# Designing a minibinder against the FMN reductase NtaB

A phenylalanine offers an aromatic surface amid the many arginines and lysines of this site on NtaB, an NADH-dependent FMN reductase from Ruegeria. The binder is a 69-residue minibinder that meets the site with its second helix, its third helix and the long loop between them.

Target sequence: MNAISKDMTHTFVPHKDDTRTLRDAFGRFATGVTIVTCNSDDGPVCITANSFSSLSLDPPLIMWAGDRNSRRFPYFHKARHFSVHVLSSEQAELCFGCSKDAFALRDIDHDWCGNGTPLLPDCLARFECEQHAYHDAGDHVIVVGKVLKVSMADGDALTFYAGKLGQFAQH

Starting binder: MSLVEKVFKDLSYEEKADKLFNIMRDNGLFSGDIEFLDSGDADEEQVERQLNKYHDDLEEVLEELEERR

This is the structural model for those sequences.
């Protein structure tokens, strides 16, 4: 191996039968971590997502992408309201809890907003939304929310990079 | 039989989902996507989809663990 190479070291064409290298390439983009919540006839539902993005200031819009094959997705597709919570570096256990269990909030203290949406009391930022639009995007659906109310607090971000959780380090 | 097939043999789909999650978490294998199958309400199709999605990642981890011995 020549240690002085400046070239890209791995080039490939994505193939449906081998998604590992594409997922690794996706992981080269560091993100924050969010928990998205909604109410349902089966109780409070949560999902951990790293696909969050701000989208528009006027109207105030955000987006996230849900896996259309997830058992959780129908709850979010049906709900008229949802909330997106940006996690702090102290919330890794909550991140994994909601990732593993759609109904983790049954065992975790949470609030409710007036429209019945479950709210996490601690996070860096909370966006209480109504459904604005859906866009098909392969095996996911882009969910666009119109932001009705924002709450925020001081703290350090929980980050996700190369398949691992971390925290932001300022330079 | 692959190491994945050996390790997941004779588990219920709920147990497979839970075991998959724990291996992924402990080995940092959520590459670019941290959404995960709910182990409490998993159905057969979703569990099999997730096992297929991560099969090669799991096989590599299991091989590395055997080499470490």

All structures and binding effects here are computed, not measured, and may be mistaken. Each design makes one or more swaps in the parent sequence, meaning the best binder so far.

## The long loop and its flanking helices

Is the D38R, A42D, Q46Y design a stronger binder than the parent sequence?

Prediction: No, weaker. In the parent, loop residue D38 lies against target R72, Q46 in helix 3 hydrogen-bonds to the target's N69 backbone, and A42 has no steady contact. The variant cannot be placed reliably, so repulsion between the new arginine and target R72 is only a possibility.

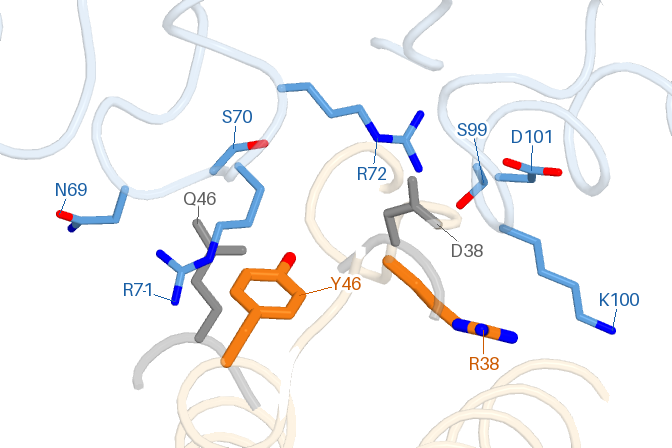
D38R and Q46Y near target N69, R71 and R72, with old side chains gray, new ones orange and target residues blue. Only one of the repeated predictions is pictured each time, with dashes for its possible hydrogen bonds; the text follows the consensus of the predictions, so the two can differ.

Claim: R25G, L37Y and Y54L together improve on the parent sequence. Agree or disagree?

Prediction: Disagree; binding is far worse. R25 in helix 2 originally rests on target F96, Y54 in helix 3 rests on target R23, and loop residue L37 only grazes the site. No dependable complex emerges, though glycine may both remove packing and loosen its helix.

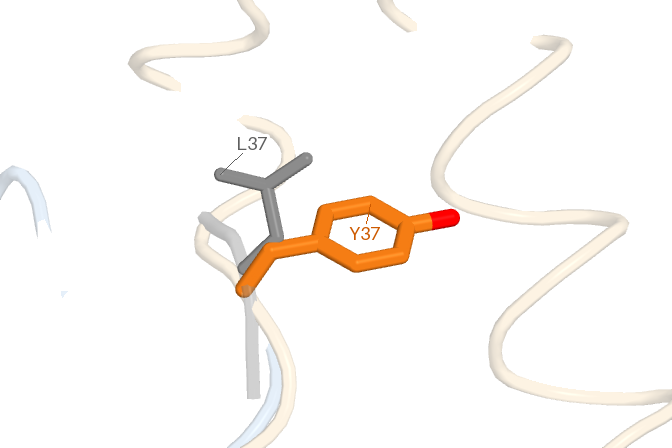
L37Y, with no target residue close enough to be drawn.

Would ordering F30M, L37T and Q46S give me a better binder?

Prediction: No, a worse one. The parent's loop residue F30 nestles against target F96 and F160. Methionine may fit these rings less well, and serine may not reach the target's N69 backbone, but the variant's position is too uncertain to tell.

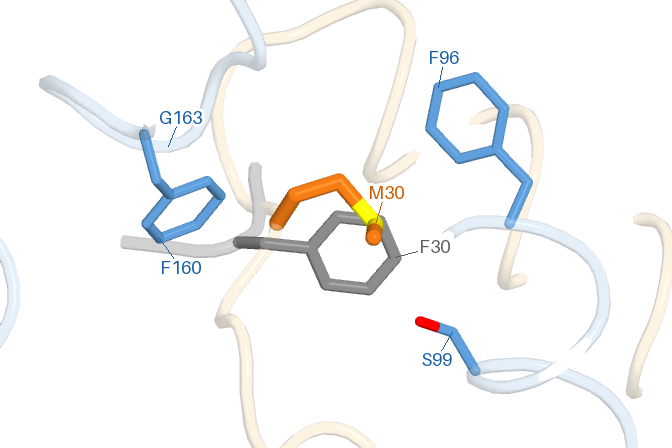
F30M beside target F96 and F160.

Is the S39Y, D56Y, E60D design stronger than the parent sequence?

Prediction: No, equivalent. In the loop, Y39 turns a glancing contact with target K100 into packing and a backbone hydrogen bond. In helix 3, Y56 removes a negative charge near target D18, and D60 keeps the salt bridge to target R20. The contacts do not explain why these apparent gains bring no benefit.

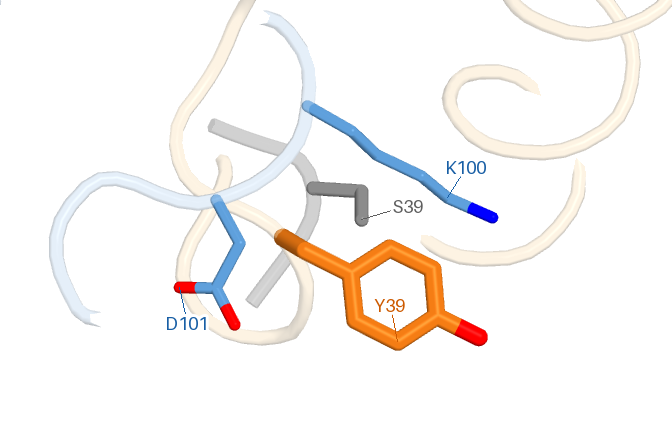
S39Y beside target K100 and D101.

Claim: R25S alone makes a better binder. Agree or disagree?

Prediction: Disagree; it binds worse. Arginine's long side chain reaches from helix 2 to target F96. Serine is probably too short to do so, although the variant has no trustworthy placement.

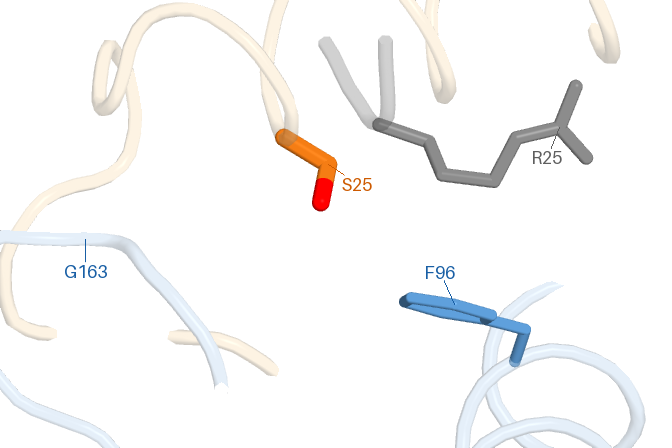
R25S near target F96 and G163.

Would ordering F21L, E35Y and R49L improve on what I have now?

Prediction: No, the binder is worse. F21 in helix 2 covers target F96, S99 and K100, while R49 in helix 3 pairs with target D67. Losing these contacts may outweigh removing the loop's E35 charge from beside that aspartate, but the new arrangement is unresolved.

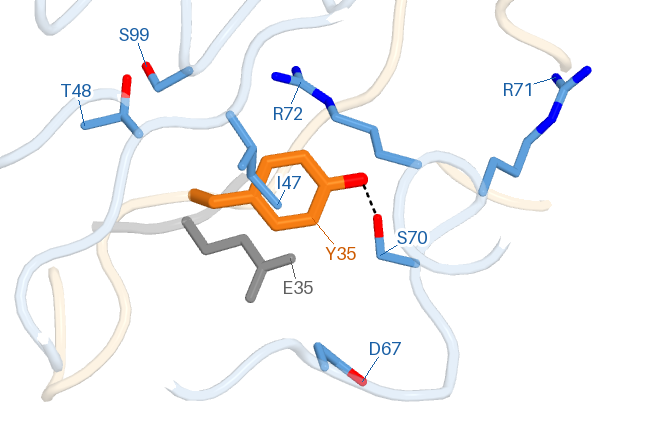
E35Y near target I47, D67 and R72.

Is the S39V, D57E, E66L design a stronger binder than the parent sequence?

Prediction: Yes, stronger. V39 gains packing and a backbone hydrogen bond with target K100, as tyrosine did without an overall benefit. In helix 3, E57 still lies against target R20 and pairs with target R23, while position 66 has no steady contact. Elsewhere, binder I34 gains a hydrogen bond to target N50, and binder D41 a salt bridge to target R71. The loop may sit better, but no single swap can take the credit. All three enter the parent sequence.

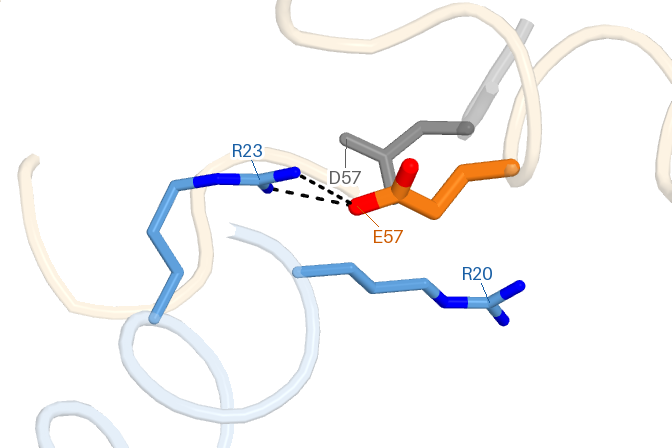
D57E beside target R20 and R23.

## The loop's hydrogen bonds and nearby charges

Claim: G28E improves on this parent sequence. Agree or disagree?

Prediction: Disagree; it binds worse. Glutamate leans on target K164, which the loop glycine only brushed, but binder G32 and F36 lose backbone hydrogen bonds to target N50 and R72. Glycine may allow a loop shape that glutamate disfavors.

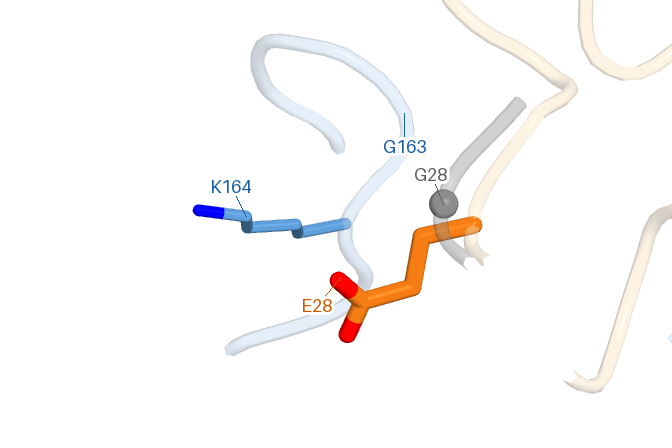
G28E beside target G163 and K164.

Would ordering F36N and L37F give me a better binder?

Prediction: Yes, a better one. F36 offered a backbone hydrogen bond to target R72, whereas N36 bonds to both that arginine and the target's T48 backbone. F37 adds backbone bonds to target R72 and S99. A small amide that can donate and accept hydrogen bonds plausibly suits this polar spot, though the swaps are not tested separately. Both are carried forward.

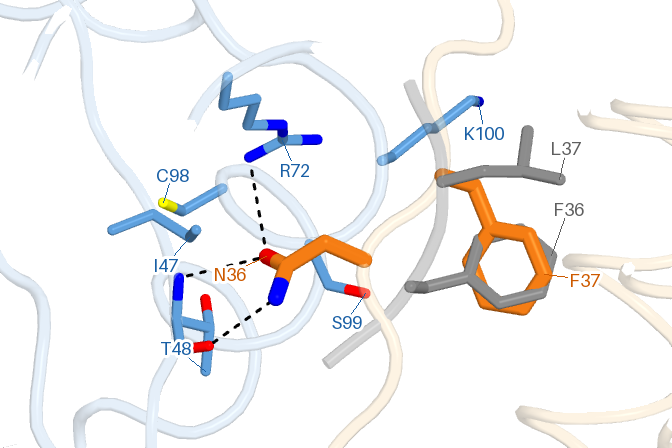
F36N and L37F among target T48, R72 and S99.

Is the F30W, V39T, E57V design stronger than the parent sequence?

Prediction: No, weaker. W30 keeps its contact with target F160 and adds target F96 and G163, while T39 behaves like valine. V57, however, forfeits the salt bridges to target R20 and R23, which may cost more than the larger ring gains.

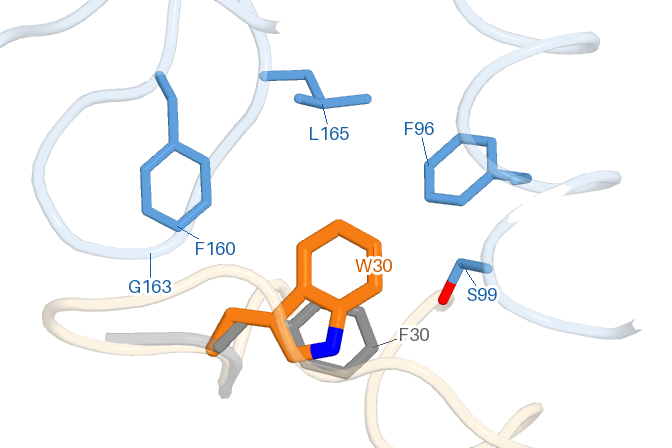
F30W near target F96, F160 and G163.

Claim: D18E, S31R and Q50Y make a better binder. Agree or disagree?

Prediction: Disagree; it is about equal. In the loop, R31 gives up serine's hydrogen bonds to target R23 and D24. Neither E18 in helix 2 nor Y50 in helix 3 holds a steady contact, and the parent sequence stays.

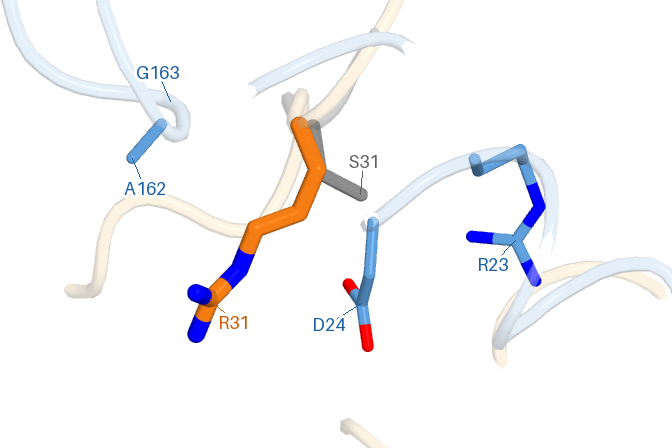
S31R near target R23 and D24.

Would ordering D18E alone improve on what I have now?

Prediction: Yes, the binder is better. Binder D18 only skims target K100, and E18 has no lasting partner, so the contacts do not explain the gain. Glutamate's greater preference for helices might, and the companion swaps may have masked this in the previous design. D18E joins the parent sequence.

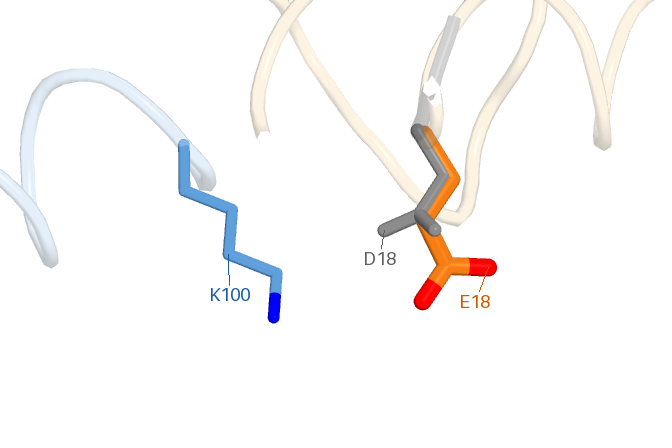
D18E near target K100.

## The middle of the loop and helix 3

Is the I34L, R49L design a stronger binder than the parent sequence?

Prediction: No, far weaker. Like isoleucine, L34 touches target V33, T48, N50 and F160, while L49 loses arginine's hydrogen bond to the target's N69 backbone. Either that loss or a poorer fit from leucine's different branching could be responsible.

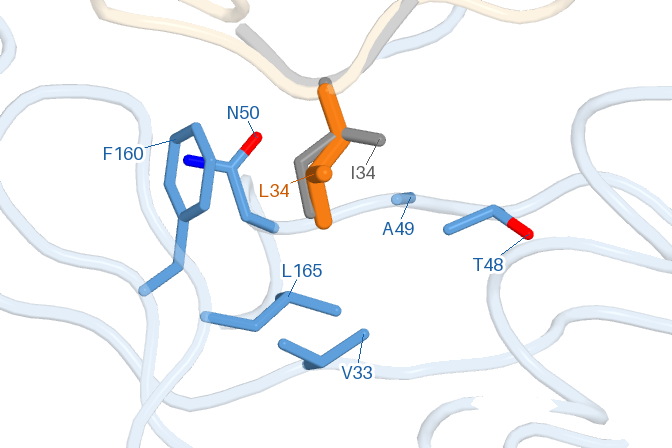
I34L among target V33, T48, N50 and F160.

Claim: N36F with E57D improves on the parent sequence. Agree or disagree?

Prediction: Disagree; it binds far worse. Both swaps restore starting residues. F36 settles against target S99 and loses asparagine's bonds to target T48 and R72. D57 keeps the salt bridges to target R20 and R23, making position 36 the likelier cause.

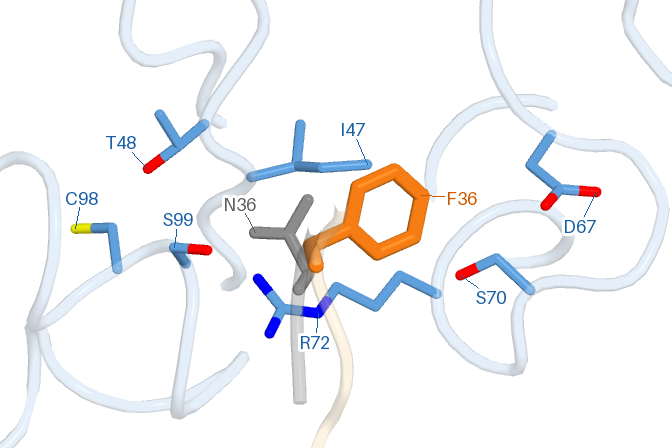
N36F near target T48, R72 and S99.

Would ordering S31G and V39F give me a better binder?

Prediction: No, a far worse one. G31 loses the hydrogen bond to target D24, and F39 touches target K100 without valine's backbone bond. Because an earlier design with S31R loses the same D24 bond yet holds level, glycine's flexibility or the change at 39 may matter more.

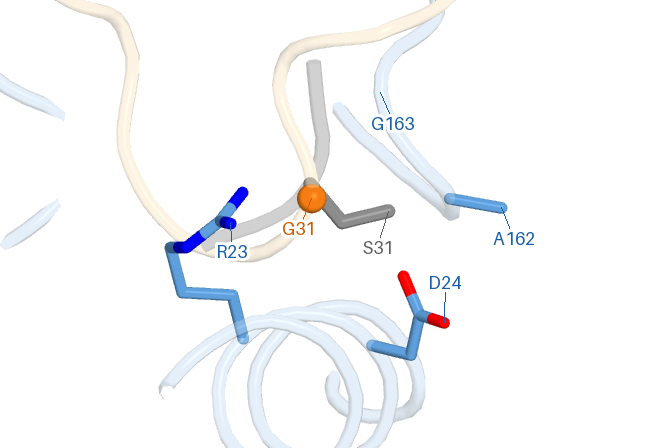
S31G near target R23 and D24.

Is the S31W, Q46Y, Y54D design stronger than the parent sequence?

Prediction: No, far weaker. W31 lies against target R23 and D24 without serine's hydrogen bond, and Y46 makes fuller contact with target R71. D54 trades tyrosine's packing against target R23 for a salt bridge, while binder K53 loses its hold on that arginine. Charge pairing may be a poor substitute for the original fit.

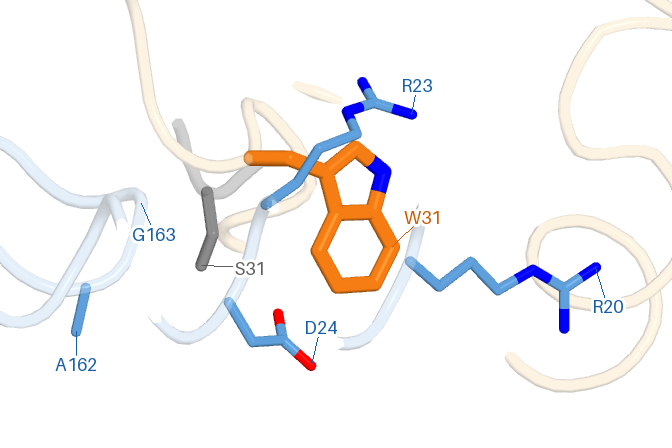
S31W near target R20, R23 and D24.

## The whole interface

The best design carries D18E, F36N, L37F, S39V, D57E and E66L. It is predicted to bind far better than the starting sequence, and its interface is modelled with confidence.

Final binder: MSLVEKVFKDLSYEEKAEKLFNIMRDNGLFSGDIENFDVGDADEEQVERQLNKYHDELEEVLEELLERR

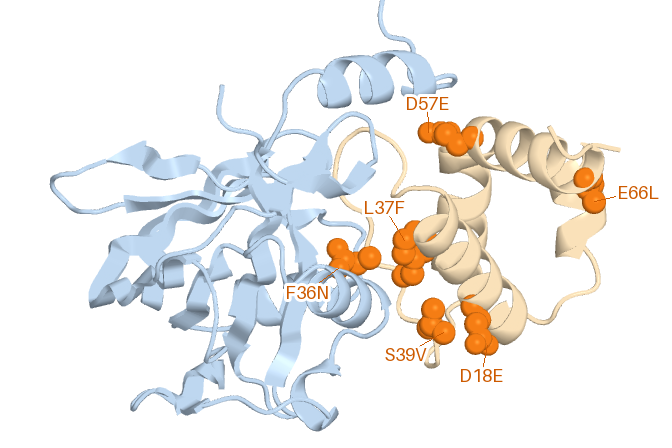
The final complex, with the target pale blue, the binder pale orange and side chains that differ from the start as orange spheres.

The predictions favor a loop that combines hydrophobic packing with hydrogen bonds. Binder I34 sits against target V33 and F160, with binder L29 also covering F160. A small polar amide at 36 links target T48 and R72, while the backbones of F37 and V39 pair with target S99 and K100.

Around this center, they favor acids facing the target's arginines: binder D38 and D41 toward target R71, and binder E57 and E60 toward target R20, with E57 also reaching R23. Long or aromatic side chains supply packing, with binder F21 and R25 on target F96 and binder Y54 on target R23. Glutamate is preferred to aspartate at binder position 18, despite making no steady contact.

Single swaps argue against serine at 25 and glutamate at 28. With less certainty, combined swaps argue against leucine at 49, phenylalanine at 36, and removing the acid at 57 or the ring at 54. Avoid adding bulk merely to touch more of the target, since designs that gain packing while giving up hydrogen bonds or salt bridges are often predicted to bind worse.